# Mutating a nanobody against dihydroneopterin aldolase

The target was dihydroneopterin aldolase, an enzyme of folate biosynthesis, and the binder was a 124-residue nanobody (VHH). Residues are numbered sequentially along each chain, without an antibody numbering scheme.

Target sequence: MSISVGLDDYLVHGIHGFYDREHNKPQPFNISVRVDLSSSAEDGQLGSTVDYAKLQEAIDNVVLHSSPTRLLETMAQRISEQIQDSENVKTVFVRIEKPEAPLPHPGGLPYIEYTWNR

Starting nanobody: EVQLVESGGGLVRAGGSLRLSCAASLRTSENEKYSVGWFRQDPGKEREFVAAILASNGFKSYPDSVKGRFTISKDNARNAVYLQMNNLKPEDTAVYYCAVLIFDTRTGSAYLYWGQGTQVTVSS

Structure prediction before any mutation:
Amino acid sequence: MSISVGLDDYLVHGIHGFYDREHNKPQPFNISVRVDLSSSAEDGQLGSTVDYAKLQEAIDNVVLHSSPTRLLETMAQRISEQIQDSENVKTVFVRIEKPEAPLPHPGGLPYIEYTWNR
Amino acid sequence: EVQLVESGGGLVRAGGSLRLSCAASLRTSENEKYSVGWFRQDPGKEREFVAAILASNGFKSYPDSVKGRFTISKDNARNAVYLQMNNLKPEDTAVYYCAVLIFDTRTGSAYLYWGQGTQVTVSS
Repeated sequence: MSISVGLDDYLVHGIHGFYDREHNKPQPFNISVRVDLSSSAEDGQLGSTVDYAKLQEAIDNVVLHSSPTRLLETMAQRISEQIQDSENVKTVFVRIEKPEAPLPHPGGLPYIEYTWNR
Repeated sequence: EVQLVESGGGLVRAGGSLRLSCAASLRTSENEKYSVGWFRQDPGKEREFVAAILASNGFKSYPDSVKGRFTISKDNARNAVYLQMNNLKPEDTAVYYCAVLIFDTRTGSAYLYWGQGTQVTVSS
């Protein structure tokens, strides 16, 4: 039996993007995270479960930080790395949407989905 | 309103050290999060990220080019952020800017503010 803990549609702004001009102006990123835990989360030990605040903090550390990334994949990987330290974490899923991404034509919602497994 | 004043720049020989200071005059509400960082710029180039610290938890970040040589720190009592730069190289020569990224969790708005810059020159 596994338990999943998640945070959906956390909207944050950051200075990330492939183009250098994106590193001087904040833009929105809509971020969802899901974490699958082992059954040992039921033991009641400190660190045996994932606090929703830890998920939000992992996103804040990467996205609100004035440390730009160029690729959404890199952003997602860094968010996952903040969470995967706990031994009871088996899977981290990250979805990042970039609604104001520079596209050749209007329309479409660029996104990536990233999955890490222990 | 946000005001950022850099100091501590100057001329130093390669291998030397400097400590930059950013006096950050900002008022944030409980609904605002912010990070303070340093960027640098050569003439004719875009600003390059150097270091940042997230105010709420002290999380720090550096690019590989300065990791292990530069250290960012925050002094809450003095409302100041410092960049300790050790083992300086000629390629570290640039104008260094303090920057603040503020995120309002209530409105979803974010703002990026810049200081005026301080010159660092590293001679061979």

All structures and effects on binding described here were predicted by computer, and none was measured at the bench.

The starting design lay across the target's L64–S67 loop and the helix before it. In CDR1, K33 formed a salt bridge with target D60, and S35 hydrogen-bonded to the backbone of target L64 and S66. CDR2 ran along target E57, D60, N61 and H65, while framework residues F39 and F49 rested on the loop around target S66. CDR3 covered a neighboring patch that included target V12, H13, N24 and P26.

Each mutant was made from the running best and compared with it. Mutations always refer to the nanobody.

## The CDR2 flank and the CDR3 loop

S61→Q raised the predicted affinity. Serine at this CDR2 position had hydrogen-bonded to target S67, and glutamine kept that bond while also packing against the same residue. The longer polar side chain probably added contact without giving up a hydrogen-bonding partner. This mutant became the running best.

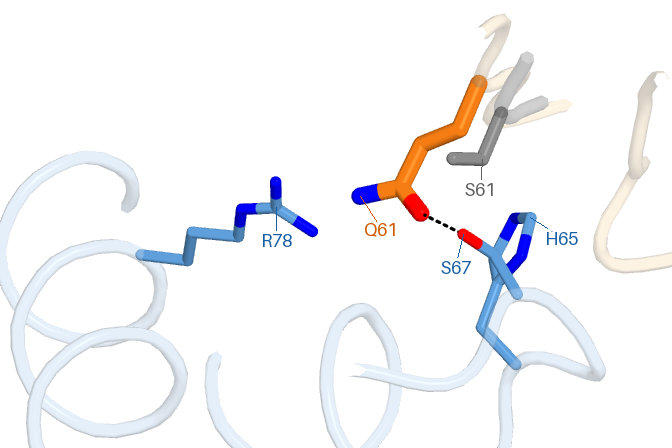
S61→Q beside target H65, S67 and R78, with the old side chain in gray, the new one in orange and target residues in blue. Each close-up shows one of several predicted models, with close polar atoms joined by dashes; the text follows the consensus of the predictions, so the two can differ.

S109→Q left the predicted affinity about where it was. The CDR3 serine had only grazed target H13, and glutamine found no lasting partner, while nanobody L101 lost its packing on target L64. Position 109 seemed to contribute little with either side chain, and serine was kept.

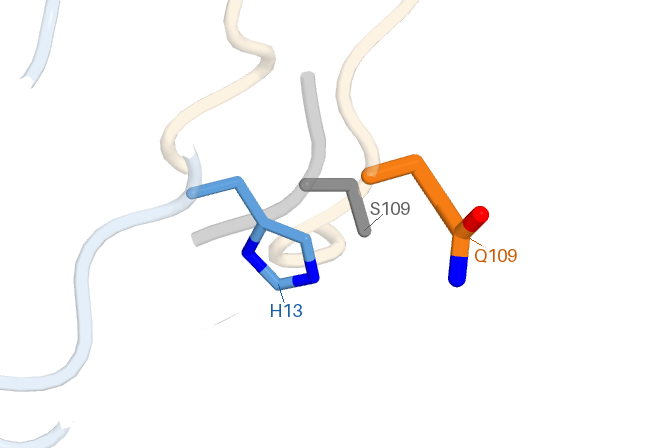
S109→Q near target H13.

With F103→E, the modelled interface improved. The CDR3 phenylalanine had packed on target V12 and L64. Glutamate still touched V12, gave up L64, and now packed on target H13 and hydrogen-bonded to its backbone. Elsewhere, nanobody K33 gained a hydrogen bond to target Y10, and nanobody R47 gained one to target N24.

A carboxylate can accept a hydrogen bond from an exposed backbone NH, which a phenyl ring cannot do in the same way. That may be why it suited this target strand. E103 was carried forward alongside Q61.

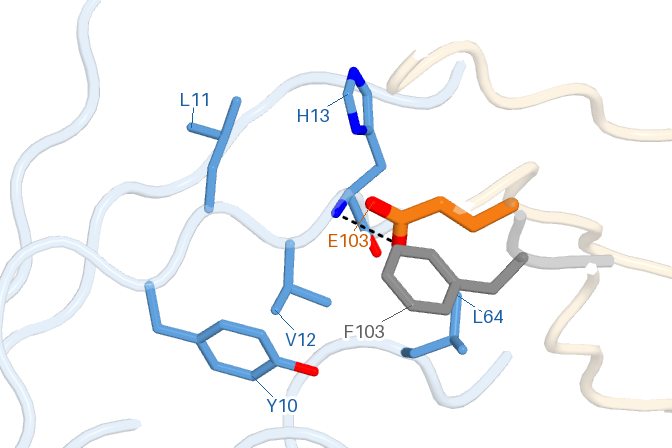
F103→E with target Y10, L11, V12, H13 and L64.

## CDR1 and the base of CDR3

S35→M was predicted to impair binding. The CDR1 serine had packed on target H65 and hydrogen-bonded to both the backbone and side chain of target S66. Methionine replaced these contacts with packing on target L64, and nanobody F39 picked up target I15. The added hydrophobic contact apparently did not repay the loss of a small hydroxyl that fitted against the loop, so S35 stayed.

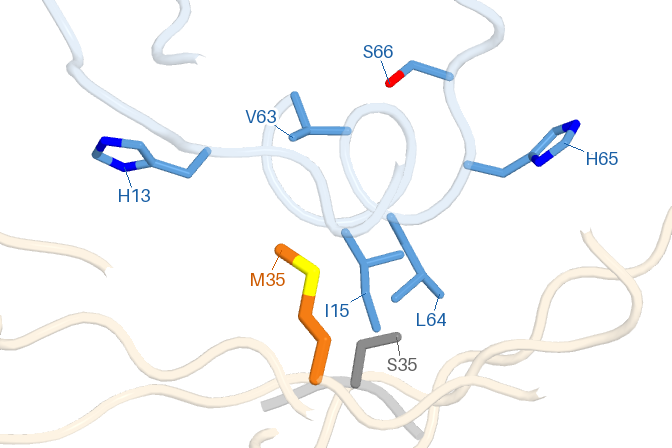
S35→M beside target L64, H65 and S66, with H13 and I15 also drawn.

Predicted affinity fell sharply with G37→R. Glycine had used its own backbone to hydrogen-bond to target S66. Arginine lost that bond, instead packing on target I15 and bonding to the backbone of target L64. Nanobody L112 gained contact with target I15, but nanobody F59 came away from target Q82. A long, charged side chain probably crowded a place where the chains had approached closely, and the mutant was discarded.

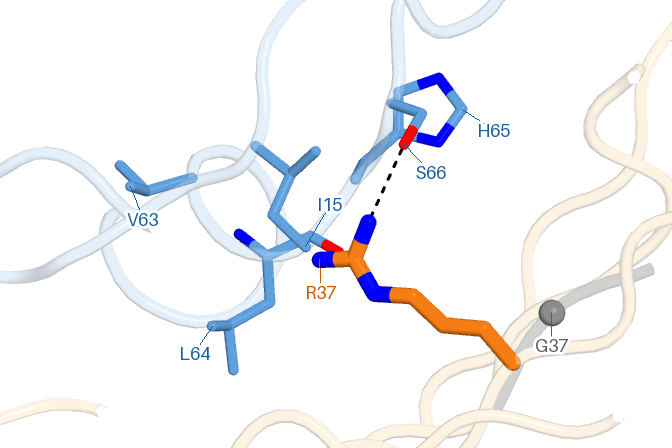
G37→R with target I15 and the V63–S66 stretch.

L101→I came out roughly level in the prediction. Leucine in CDR3 had packed on target P26 and L64, whereas isoleucine packed on target I15 and L64. Trading one nonpolar neighbor for another suggested that this patch accepted either aliphatic shape. The running best retained leucine.

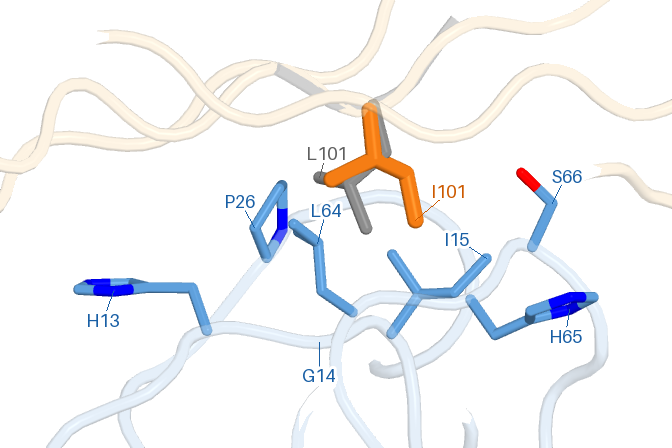
L101→I among target I15, P26, L64 and neighboring residues.

## CDR2 along the target's helix and loop

The double mutant A52→N + Q61→S came out ahead in the prediction. Alanine 52 had made only glancing contact with target H65, S66 and S67. Asparagine packed on H65 and hydrogen-bonded to the backbone and side chain of S66, a plausible use of an amide that can both donate and accept. The restored serine 61 bonded to target H65, where glutamine had engaged target S67.

Nearby contacts shifted too. Nanobody S35 gained a bond to the backbone of target L64 but stopped packing on H65, F49 traded target P68 for H65, F39 reached target S67, and N57 lost its bond to target E57. This comparison alone could not divide the credit between the mutations. Both were adopted, giving a running best with N52, S61 and E103.

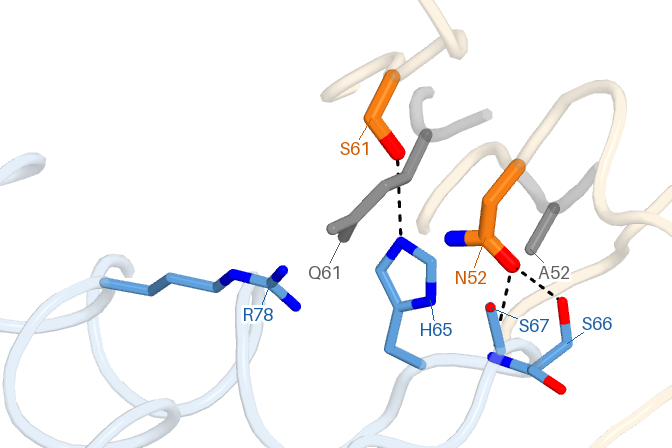
A52→N + Q61→S with target H65, S66, S67 and R78.

N57→S made no appreciable difference to predicted binding. Serine preserved the asparagine's hydrogen bond to target N61 and added packing on target E57. Either small polar residue seemed able to serve this part of the helix, and N57 remained.

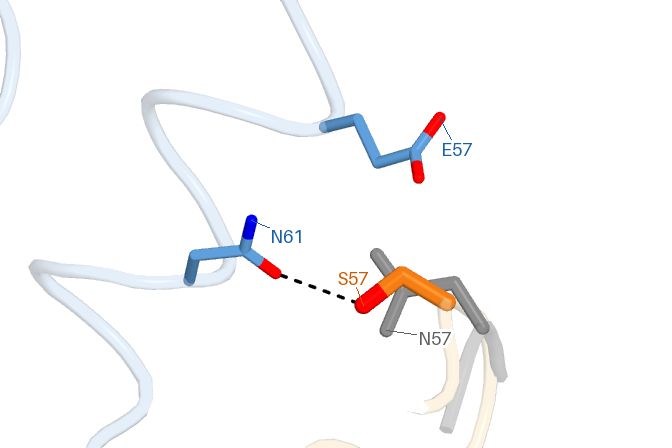
N57→S next to target E57 and N61.

The modelled interface deteriorated markedly with Y34→I + S61→L. The CDR1 tyrosine had scarcely reached target L64, and isoleucine held no consistent target contact. Leucine 61 packed on target H65 but could not make serine's hydrogen bond to it. Nanobody F39 moved from target S67 to P68 and F49 lost target H65, although K33 gained packing on target L64 and N57 recovered its bond to target E57.

The loss of a polar partner at position 61 may have mattered, as may a change in how residue 34 supported CDR1. Their effects could not be separated, and neither mutation was kept.

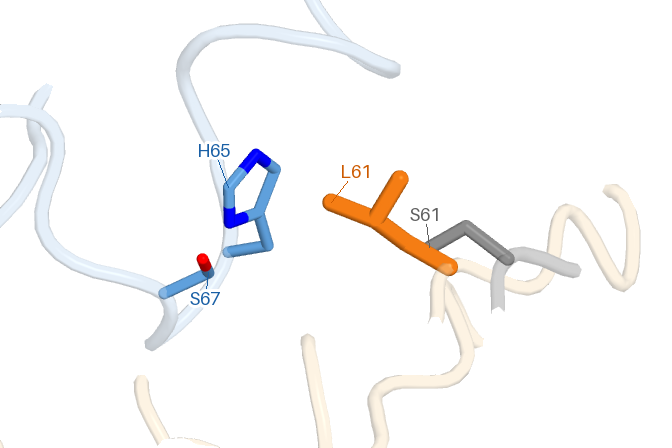
S61→L beside target H65 and S67.

## CDR3 around target H13 and P26

A110→M + Y111→V fell far behind in the prediction. Methionine packed on target H13 and P26 just as alanine had, and valine, like tyrosine, only brushed P26. The larger changes were elsewhere. Nanobody E103 lost its bond to the backbone of target H13, L101 shifted from target P26 and H65 to I15 and S66, and S35 gained a bond to the backbone of target S66. Extra bulk at 110, loss of the ring at 111, or both may have displaced CDR3. The pair was dropped.

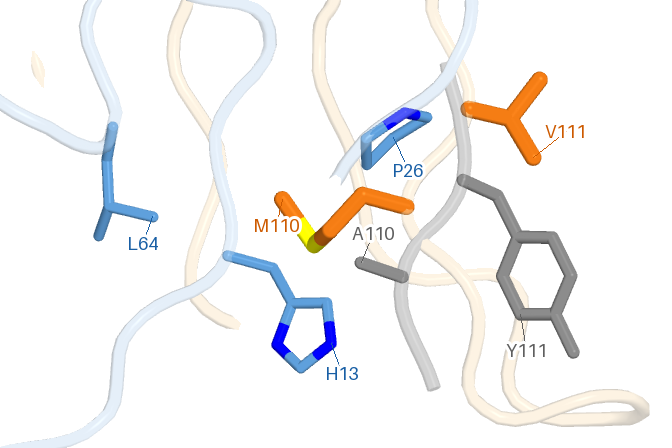
A110→M + Y111→V with target H13, P26 and L64.

L101→Y + A110→S was predicted to impair binding severely. Leucine had packed on target P26, L64 and H65. Tyrosine spread over target G14, I15, P26, L64 and S66 and hydrogen-bonded to the backbone of H13 and G14. Serine 110 kept alanine's contact with target P26 but lost H13.

Nanobody K33 and E103 gained packing on target L64, and S35 bonded to the backbone of target S66. However, G108 lost its backbone bond to target H13, and L112 lost target N24. The tyrosine's wider contacts may have come at the expense of the loop's overall fit, though the serine could also have been responsible. The running best was unchanged.

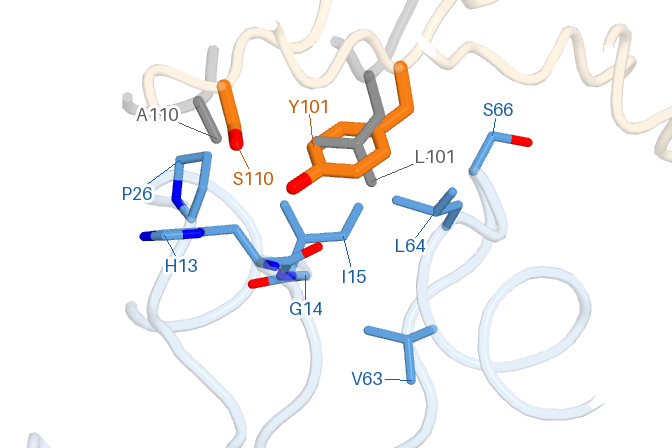
L101→Y + A110→S with target H13, G14, I15, P26, L64 and S66.

## Facing the target's L64–S67 loop

S35→R caused a steep fall in predicted affinity. Serine had hydrogen-bonded to the backbone of target L64, but the arginine mutant could not be placed reliably on the target, so its contacts were uninformative. Together with the methionine result, this suggested that position 35 had little room for a long side chain, whether nonpolar or charged. Serine was retained.

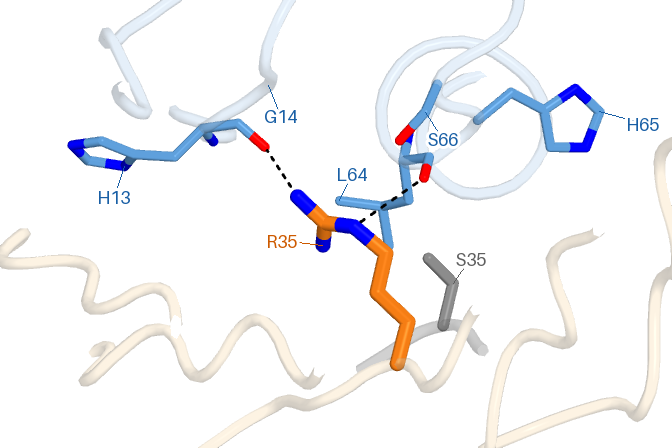
S35→R near target H13, G14, L64, H65 and S66.

Reverting with N52→A lowered the predicted affinity. Alanine still packed on target H65, but the hydrogen bonds to target S66 disappeared. Nanobody S35 switched from the backbone of target L64 to H65, and F39 left target S66 and S67 for I15. Because S61 was unchanged, this mutant isolated the benefit of asparagine, which probably held the target loop in register through its amide. N52 stayed.

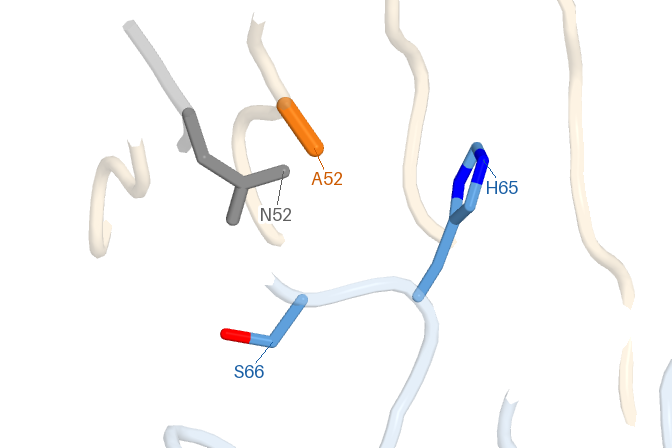
N52→A beside target H65 and S66.

## The far end of CDR3

Y111→M came out behind in the prediction. Tyrosine had been only marginally in touch with target P26, and methionine made no persistent contact, so direct interactions did not explain the result. The pose shifted, however. Nanobody F39 moved from target S66 and S67 to I15 and N24, E46 bonded to target N24, and S35 lost its bond to the backbone of target L64. The tyrosine may have helped shape CDR3, and it was kept.

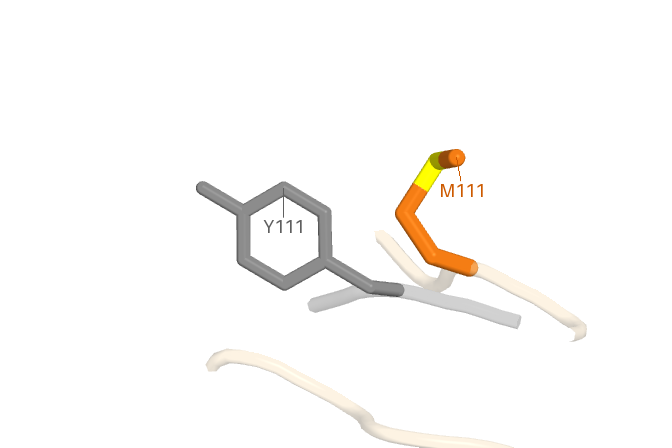
Y111→M, with the old binder superimposed on the new pose and no target residue near enough to draw.

With L112→P, the modelled interface deteriorated drastically. Leucine had packed on target I15, N24 and P26, while the proline mutant had no dependable binding pose. Proline shortens the nonpolar side chain, removes a backbone NH and restricts the chain's geometry, any of which could have unsettled CDR3. The mutation was not adopted.

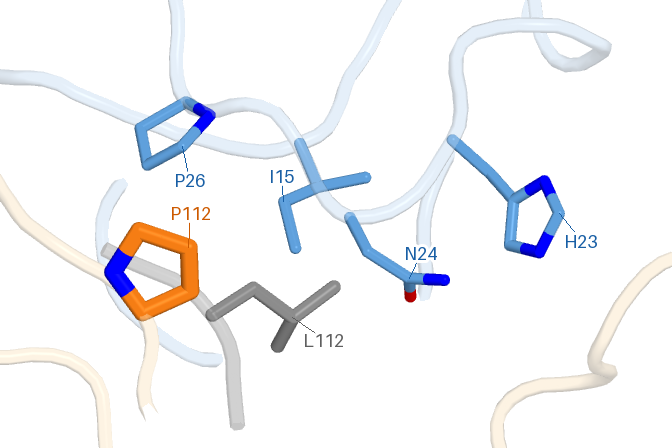
L112→P with target I15, H23, N24 and P26.

## The final design and what the target wants

The best design overall was the one reached with A52→N + Q61→S. Since position 61 had returned to serine, it differed from the start only by A52→N + F103→E. It came out far ahead of the starting nanobody in the prediction, and its interface was modelled with confidence.

Final nanobody: EVQLVESGGGLVRAGGSLRLSCAASLRTSENEKYSVGWFRQDPGKEREFVANILASNGFKSYPDSVKGRFTISKDNARNAVYLQMNNLKPEDTAVYYCAVLIEDTRTGSAYLYWGQGTQVTVSS

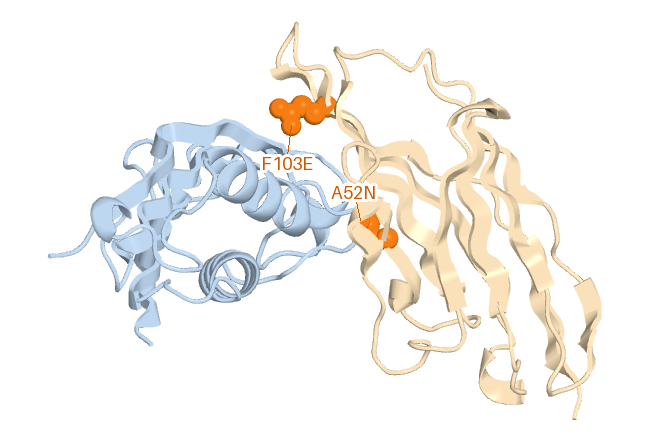
The final complex, with the target in pale blue, the nanobody in pale orange and side chains that differ from the start as orange spheres.

Against the target's L64–S67 loop, the predictions favored compact hydrogen-bonding residues: nanobody S35 for the L64 backbone, N52 for S66 and S61 for H65, flanked by aromatic packing from F39 and F49. Position 61 also accommodated glutamine, which had beaten serine in the starting design. Along the target helix, nanobody K33 paired with D60, L54 and F59 supplied packing, and either asparagine or serine at 57 bonded to N61.

At target H13, the predictions favored glutamate over phenylalanine at nanobody position 103, with the G108 backbone and A110 also engaging that residue. The target's I15, P26 and L64 patch suited aliphatic side chains, namely leucine or isoleucine at 101 and leucine at 112.

The predictions argued against long side chains at nanobody position 35, arginine in place of G37, proline at 112, and replacing Y111 despite its minimal target contact. Leucine at 61, isoleucine at 34, tyrosine at 101 and substitutions at 110 appeared only in unfavorable pairs, so their individual costs remained uncertain.